The target was a PPC domain-containing protein from Chloroflexota.

Target sequence: MREQIIYHLFGPNDLLIDTIQKIAFDNKIKKAVVLSFIGSAKKVSLSNLKDSKDKPEKSQISLEGTFEIISMTGHIIPVTGNKIRVHMHITLAKEDGSVFGGHLDEAILYTGGYLFLKVLEEF

Starting antibody Fv, numbered sequentially along each chain: VH: EVQLVESGPGLVKPSETLSLTCTVSRFSFKNVIYTWIRQPPGKGLEWIGGIYGPLFIFYSSWAKSRVTISVDTSKNQFSLKLSSVTAADTAVYYCARLNWDRDRGDRRIDLWGQGTLVTVSS VL: DIQMTQSPSSLSASVGDRVTITCQSIKSSPDLYIGWYQQKPGKAPKLLIYEDSTLQSGVPSRFSGSGSGTDFTLTISSLQPEDFATYYCAGFYRYRRLATFGQGTKVEIK

In silico complex, binder last:
């Protein structure tokens, strides 16, 4: 990798988060920010904050169908033990234009996708 | 306390399909993968595959062609089907819960069923 | 997939001995998480160590895990009578939702 920006082309049936984790491993990334992701998904798992009485809790939402990935924002940051965290939020649209989104657990891509990732040098 | 219990026939004829069900006392998909592991008599543990949420199924390389894992959330159950069995498929079959907390980097198999022996007799 | 090689396949030891079991990942990425499991005859495996070196709640402190990259070690600092069992390492891959086991190490009474 010679540049601060990594481009990656996802194929059909690729796992979105697991692939980003592999990109980070292969390129020794400790910090990064998503500049752009455009693609499509067919299976998506989200974890969204739900109405909490005592403590923050999350509900899992499972979506199956054909979705445009309108946006994905997120980052890669270091965590304890010389490990990293890949943290992404996503916005999706169905064919009728209805929109869903949230904290992305994982997605299986439909036609694929285009990722531009800005690597931040660790200081 | 969460418990996992395997059920199914203990004897299967060669070339037929092995079919097992795991009943989970309190079913949850949050940060967990429900998984199948087997152990042939006198041999080591072999991971078969698992399910993360109702839509995401993962298999070991050898399992892809012969194994189907499924879930019935209304019954708190997930299931294993292994097709075209031979004597080599004789094993104790365990269902297990694999914690997969991405935010905490926490990966472990924290609950095991008791195991059920399945014999493939020729 | 992940390939895990344990060594030795068996060992004999006395109560009070320091026991070391190794697990090596062949062609593996350094992005593995290792767990260690104890199994006694007729029982399901029991978790000892996860995330390479974190001791599971309720597991005695004589058990410790160490290592990084491709080489990982389970150590029992002072073997007790209840520790005679078979031990398995398990590898967890960050970018795949897969686990795999080593072939096991049987710890027997000398």
């Amino acid at each position: 990798m010679r540049e601060q920006i990594i481009y990656h082309l996802f194929g059909p049936n690729d796992l979105l988060i697991d692939t980003i984790q592999k990109i980070a491993f292969d390129n020794k990334i400790k910090k990064a920010v998503v500049l752009s992701f455009i693609g499509s998904a067919k299976k998506v798992s989200l974890s969204n904050l739900k109405d909490s009485k005592d403590k923050p809790e999350k509900s899992q939402i499972s979506l199956e169908g054909t979705f445009e990935i309108i946006s994905m924002t997120g980052h890669i940051i270091p965590v304890t033990g010389n490990k990293i965290r890949v943290h992404m939020h996503i916005t999706l649209a169905k064919e009728d234009g209805s929109v869903f989104g949230g904290h992305l657990d994982e997605a299986i891509l439909y036609t694929g996708g285009y990722l531009f990732l800005k690597v931040l040098e660790e200081f | 306390e969460v418990q996992l219990v395997e059920s199914g026939p203990g004897l299967v004829k060669p070339s037929e399909t092995l079919s097992l069900t795991c009943t989970v006392s309190r079913f949850s998909f949050k940060n967990v993968i429900y998984t199948w592991i087997r152990q042939p008599p006198g041999k080591g543990l072999e991971w078969i595959g698992g399910i993360y949420g109702p839509l995401f199924i993962f298999y070991s390389s050898w399992a892809k062609s012969r194994v189907t894992i499924s879930v019935d959330t209304s019954k708190n159950q997930f299931s294993l089907k292994l097709s075209s069995v031979t004597a080599a498929d004789t094993a104790v079959y365990y269902c297990a819960r694999l914690n997969w907390d991405r935010d905490r980097g926490d990966r472990r198999i924290d609950l095991w069923g008791q195991g059920t022996l399945v014999t493939v007799s020729s | 997939d992940i390939q895990m090689t344990q060594s030795p396949s068996s060992l004999s030891a006395s109560v009070g001995d320091r026991v070391t079991i190794t697990c090596q990942s062949i062609k593996s990425s350094p992005d593995l998480y290792i767990g260690w499991y104890q199994q006694k005859p007729g029982k399901a495996p029991k978790l000892l160590i996860y995330e390479d070196s974190t001791l599971q709640s309720g597991v005695p402190s004589r058990f410790s895990g160490s290592g990084s990259g491709t080489d990982f070690t389970l150590t029992i600092s002072s073997l007790q009578p209840e520790d005679f069992a078979t031990y398995y390492c398990a590898g967890f891959y960050r970018y795949r939702r897969l686990a795999t086991f080593g072939q096991g190490t049987k710890v027997e009474i000398k």

All structures and binding effects described here were computed, not measured.

## Trial 1

I judged heavy-chain Y52R and R104G with light-chain Y95F a predicted winner for binding. Heavy-chain Y52 had only grazed target D105, whereas the arginine formed a salt bridge with target E106. Light-chain F95, lacking the hydroxyl, traded target D18 for F25 and kept Q21 and K22. Heavy-chain position 104 made no lasting contact either way, but nearby D101 gained a salt bridge to target K83. Better charge pairing and aromatic packing may both have helped. This variant became the parent sequence.

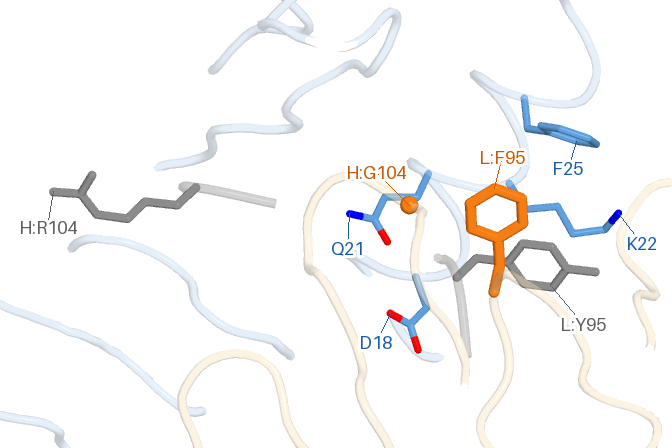
Light-chain Y95F and heavy-chain R104G with target D18, Q21, K22 and F25, showing old side chains in gray, new ones in orange and target residues in blue. In every panel, a dashed line is a polar contact in that particular model; the description keeps to bonds found in a majority of the models.

## Trial 2

The modeled complex suggested that heavy-chain R52F and F58Y with light-chain R97L left binding about unchanged. The two arginines gave up their salt bridges to target E106 and D18, and heavy-chain position 58 lost a faint contact with target L15. Those bridges were apparently dispensable in this combination. The parent sequence was kept.

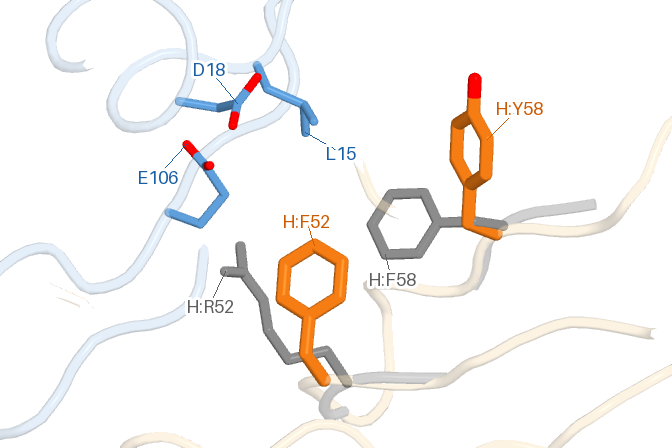
Heavy-chain R52F and F58Y with target L15, D18 and E106.

## Trial 3

With heavy-chain P54H and L55V and light-chain D31Q, predicted engagement was severely impaired. Heavy-chain P54 had brushed target S62, L55 had packed against target S62 and E64, and light-chain D31 had paired with target K22. Shortening the leucine or removing the charge could have hurt, but the variant had no reliable pose to examine and was dropped.

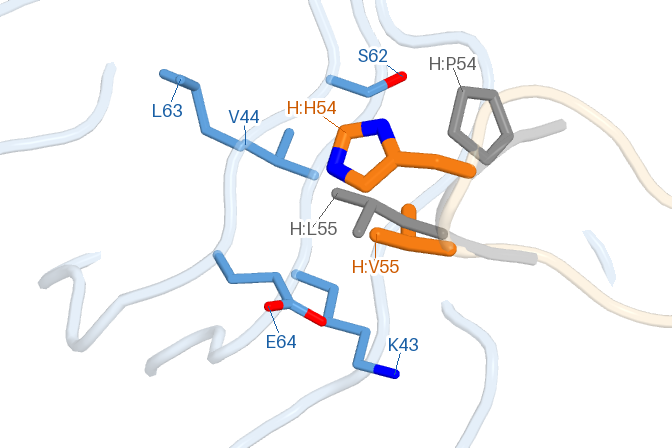
Heavy-chain L55V and P54H with target K43, V44, S62, L63 and E64.

## Trial 4

Predicted affinity after heavy-chain D101Y and light-chain R94L stood far below that of the parent sequence. The variant could not be placed with confidence. Tyrosine could not replace the aspartate's salt bridge to target K83, a plausible cost, while light-chain R94 had only skimmed target F25. Neither edit was kept.

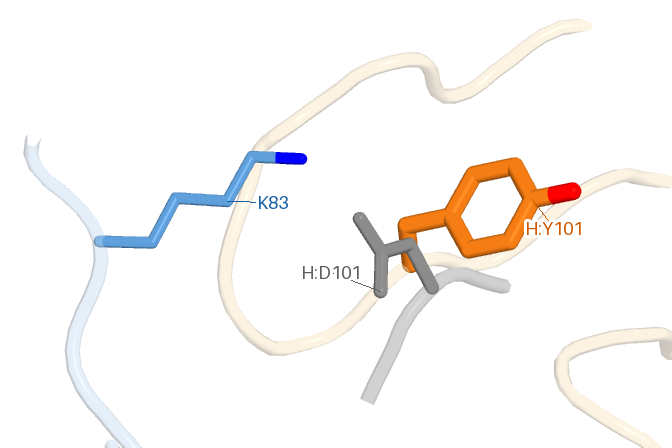
Heavy-chain D101Y beside target K83, with the variant laid onto the earlier design's pose.

## Trial 5

The variant with heavy-chain R102H and light-chain D31W and F95N was expected to bind much more weakly than the parent sequence. Heavy-chain R102 had made a salt bridge to target D105 and a backbone hydrogen bond with Q21. Light-chain D31 had paired with target K22, and F95 had rested on target Q21, K22 and F25. Losing two charges and a packing ring together may have been too much. No dependable pose emerged, and the edits were discarded.

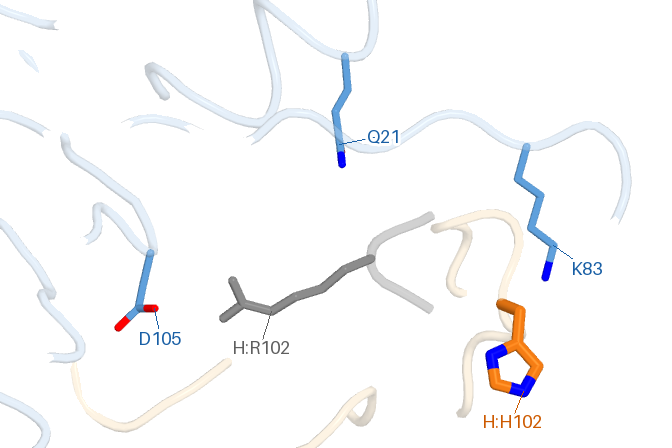
Heavy-chain R102H with target Q21, K83 and D105, the variant laid onto the earlier design's pose.

## Trial 6

Under heavy-chain F58E and light-chain R94L and F95K, predicted recognition deteriorated sharply. The first two positions had made only marginal contacts, with target L15 and F25. Lysine at light-chain 95 replaced a ring lying against target K22, so lost packing and charge repulsion were possible causes. The binding mode was uncertain, and the parent sequence stayed.

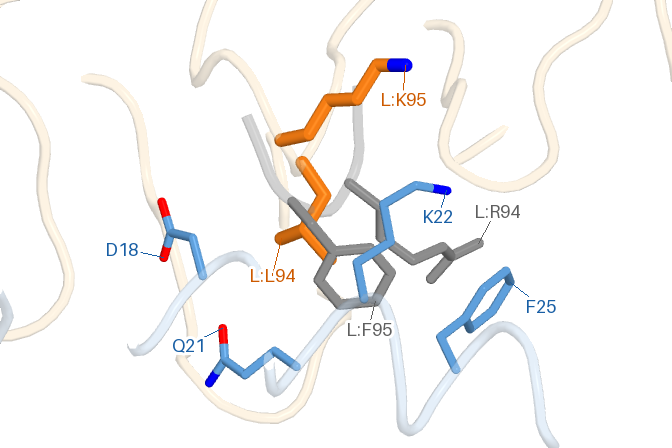
Light-chain F95K and R94L with target D18, Q21, K22 and F25, the variant laid onto the earlier design's pose.

## Trial 7

I judged heavy-chain F56L a predicted loser for binding. The phenylalanine, in CDR-H2, had nestled among target L15, K43, V44, S45, E106, A107 and I108. Leucine gave no trustworthy pose, suggesting that hydrophobicity alone could not substitute for the broad, flat ring. F56 was retained.

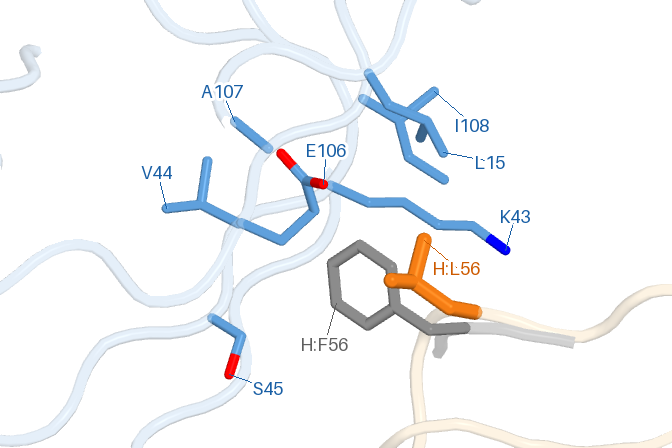
Heavy-chain F56L with target L15, K43 to S45 and E106 to I108.

## Trial 8

Modeling suggested that light-chain P30S tightened binding relative to the parent sequence. Both residues only grazed target F25, and heavy-chain R52 lost its bridge to target E106, so the contacts did not explain the gain. Serine may have let CDR-L1 relax. The edit was carried forward.

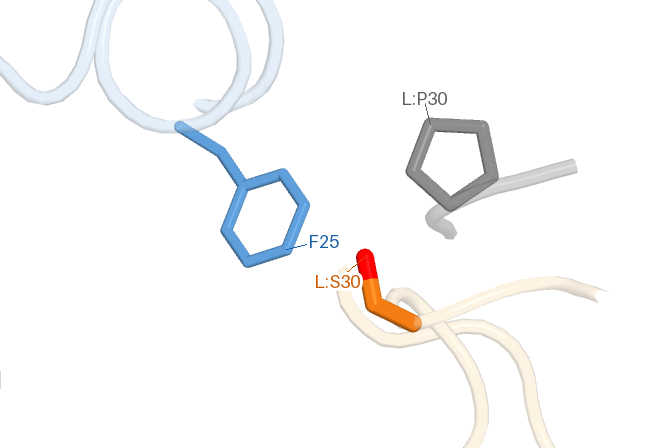
Light-chain P30S beside target F25.

## Trial 9

With heavy-chain L55I, W100Y and D106T, predicted engagement was enhanced. I55 kept the leucine's packing on target K43, S62 and E64, lost L63, and added a backbone hydrogen bond with K43. Its beta-branched shape may have suited pairing with this target strand. Heavy-chain Y100 donated a hydrogen bond to target D18, where tryptophan had made no stable contact, while position 106 stayed uninvolved. Heavy-chain R52 now bridged both target D18 and E106. All three edits entered the parent sequence.

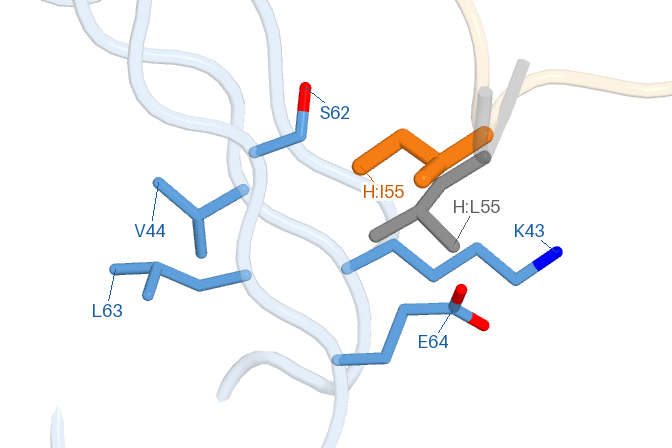
Heavy-chain L55I with target K43, V44 and S62 to E64.

## Trial 10

Predicted affinity after heavy-chain G53F and P54D stood above that of the parent sequence. Where glycine had made no lasting contact, F53 covered target S45, Q60 and D105. D54 turned proline's faint touch into a hydrogen bond with target S62, and heavy-chain F29 reached target Q60. The wider footprint apparently outweighed the loss of heavy-chain D103's salt bridge to target R85. Both edits were adopted.

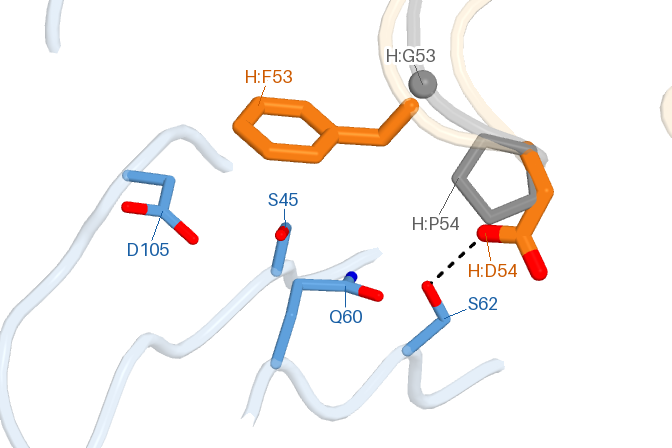
Heavy-chain G53F and P54D with target S45, Q60, S62 and D105.

## Trial 11

The variant with heavy-chain D54L, I55Y and D103Y was expected to bind far more weakly than the parent sequence. L54 still touched target S62 but could not hydrogen-bond through its side chain. Y55 kept the backbone bond with target K43 and exchanged V44 for L63. Y103 spread over target V79, K83, I84 and R85, but the aspartate's backbone hydrogen bond with target Q21 disappeared. Added bulk seemingly did not make up for lost polar contacts, and the variant was set aside.

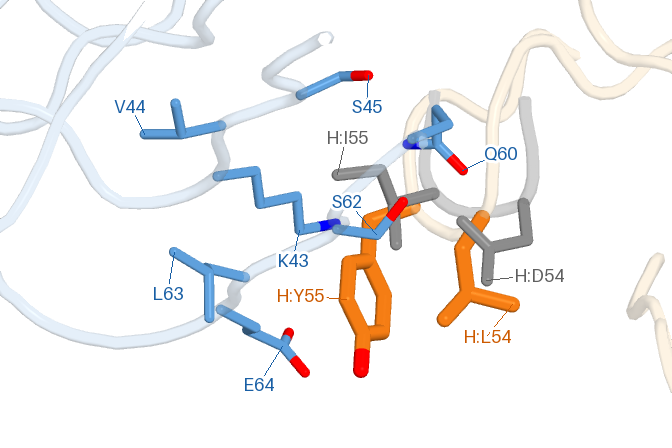
Heavy-chain I55Y and D54L with target K43 to S45, Q60 and S62 to E64.

## Trial 12

Under heavy-chain R52H, I55V and D103W, predicted recognition fell steeply. H52 lost the salt bridges to target D18 and E106. V55 kept the backbone bond but lost target V44, and W103 lay against target K83 and I84 without the bond to Q21. New salt bridges from light-chain D31 and R97 did not compensate. Since removing R52 had been tolerated in trial 2, I could not simply blame that edit. The parent sequence was unchanged.

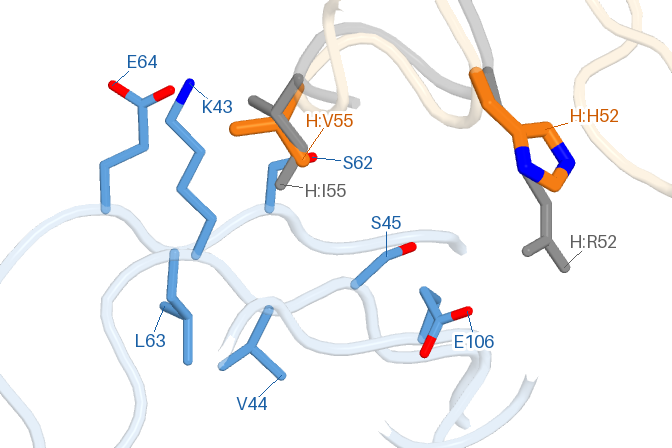
Heavy-chain I55V and R52H with target K43 to S45, S62 to E64 and E106.

## Trial 13

I judged heavy-chain F56T a heavy loser for predicted binding. Threonine touched only target L15, giving up the ring's contacts with K43 to S45 and E106 to I108. Heavy-chain I55 also lost its backbone bond with target K43, suggesting that the ring had held the surrounding loop in place. The edit was rejected.

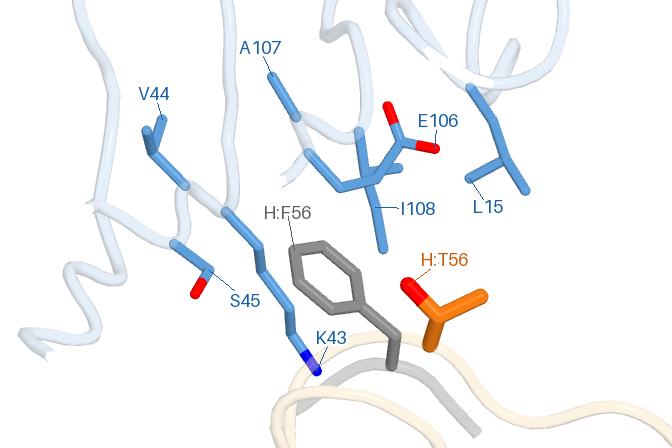
Heavy-chain F56T with target L15, K43 to S45 and E106 to I108.

## Trial 14

The modeled complex suggested that heavy-chain G105Q with light-chain Y33L tightened binding. Q105 packed against target F25, which glycine had not reached, while light-chain position 33 made no lasting contact before or after. Light-chain D31 regained its salt bridge to target K22. These gains may have offset two new like-charge approaches, heavy-chain R107 near target K83 and light-chain D31 near target D26. The pair joined the parent sequence.

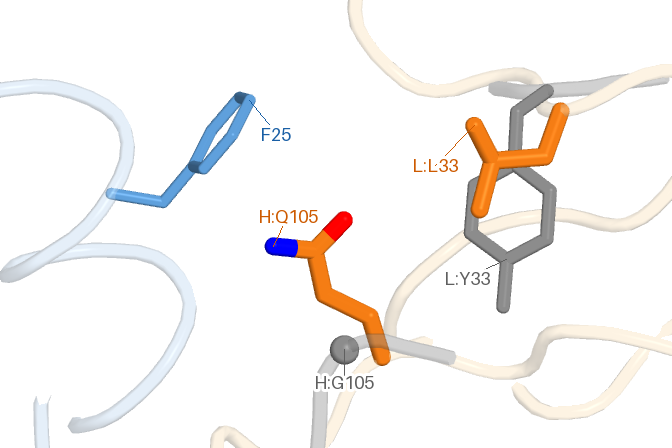
Heavy-chain G105Q and light-chain Y33L with target F25.

## Trial 15

With heavy-chain F56W and R107T, predicted engagement was badly impaired. T107 removed the like-charge approach to target K83, ordinarily a benefit. W56 kept target E106 to I108 and added L15, but lost K43 to S45, while heavy-chain F29 and F53 left target Q60. The larger ring probably fitted poorly, although it was not tested alone. Neither edit was adopted.

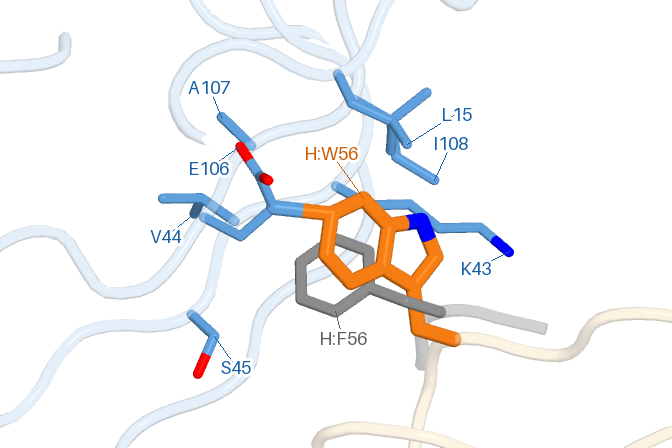
Heavy-chain F56W with target L15, K43 to S45 and E106 to I108.

## Trial 16

Predicted affinity after heavy-chain F56S stood far below that of the parent sequence. Serine left the ring's site and only grazed target L15. Heavy-chain F53 lost target S45 and D105, and the backbone bond with target K43 shifted from heavy-chain I55 to D54. As with threonine, a small polar side chain seemed unable to anchor the loop, so F56 stayed.

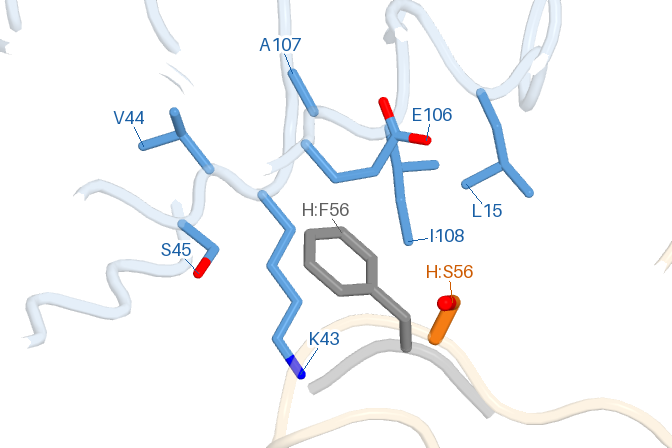
Heavy-chain F56S with target L15, K43 to S45 and E106 to I108.

## Trial 17

The variant with heavy-chain F56K and light-chain R94I was expected to bind much more weakly than the parent sequence. Lysine put a flexible, positive side chain in place of the ring beside target K43, and isoleucine replaced an arginine that had packed on target F25. No credible pose resulted. The earlier single edits made loss of F56 the likelier cause, and both edits were dropped.

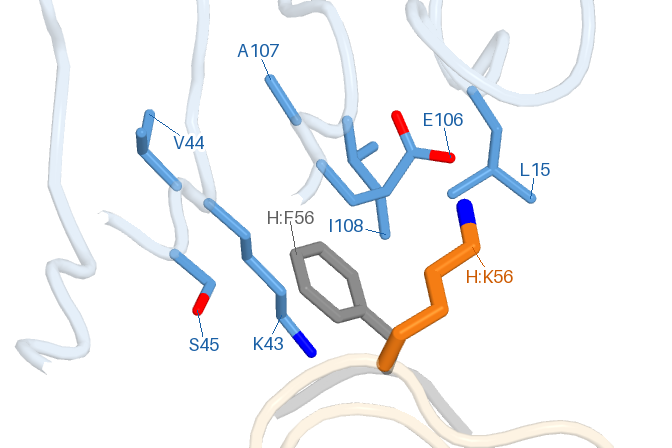
Heavy-chain F56K with target L15, K43 to S45 and E106 to I108, the variant laid onto the earlier design's pose.

## Final design

The best design came from trial 14. It carried heavy-chain Y52R, G53F, P54D, L55I, W100Y, R104G, G105Q and D106T, and light-chain P30S, Y33L and Y95F. It was predicted to bind far better than the starting design, with a confidently modeled interface.

Final sequence: VH: EVQLVESGPGLVKPSETLSLTCTVSRFSFKNVIYTWIRQPPGKGLEWIGGIRFDIFIFYSSWAKSRVTISVDTSKNQFSLKLSSVTAADTAVYYCARLNYDRDGQTRRIDLWGQGTLVTVSS VL: DIQMTQSPSSLSASVGDRVTITCQSIKSSSDLLIGWYQQKPGKAPKLLIYEDSTLQSGVPSRFSGSGSGTDFTLTISSLQPEDFATYYCAGFYRFRRLATFGQGTKVEIK

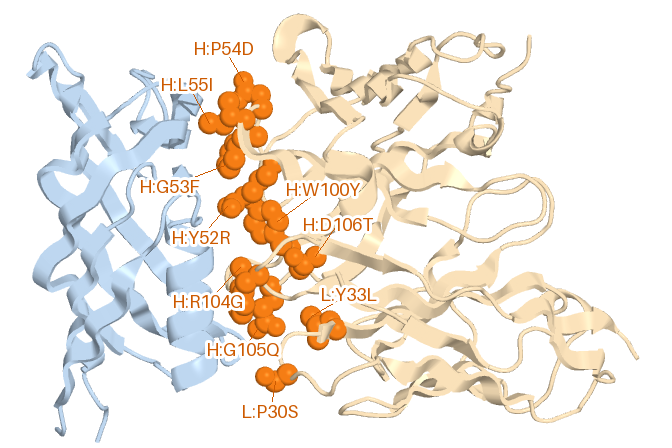
The whole final complex, with the target pale blue, the binder pale orange and side chains that differ from the start as orange spheres.

## What the predictions favored

The clearest preference was for phenylalanine at heavy-chain 56, seated between target K43 to S45 and E106 to I108. Around it, the favored heavy-chain loop had an aromatic ring at 53 over target S45 and Q60, a hydrogen-bond acceptor at 54 for S62, and isoleucine at 55 along K43.

On the target helix bearing Q21, K22 and F25, the predictions favored phenylalanine at light-chain 95 and glutamine at heavy-chain 105. Acidic residues at heavy-chain 101 and light-chain 31 complemented target K83 and K22. Arginines at heavy-chain 52 and light-chain 97 met the acidic patch of target D18 and E106, though they appeared replaceable in one combination. Apart from heavy-chain F56 and the beneficial serine at light-chain 30, these preferences rested on grouped edits and were less certain.

The predictions argued most firmly against smaller or polar residues at heavy-chain 56, and more tentatively against tryptophan or lysine there. Combinations that put polar residues at light-chain 95, or bulky aromatics in place of heavy-chain D101 or D103, were also disfavored.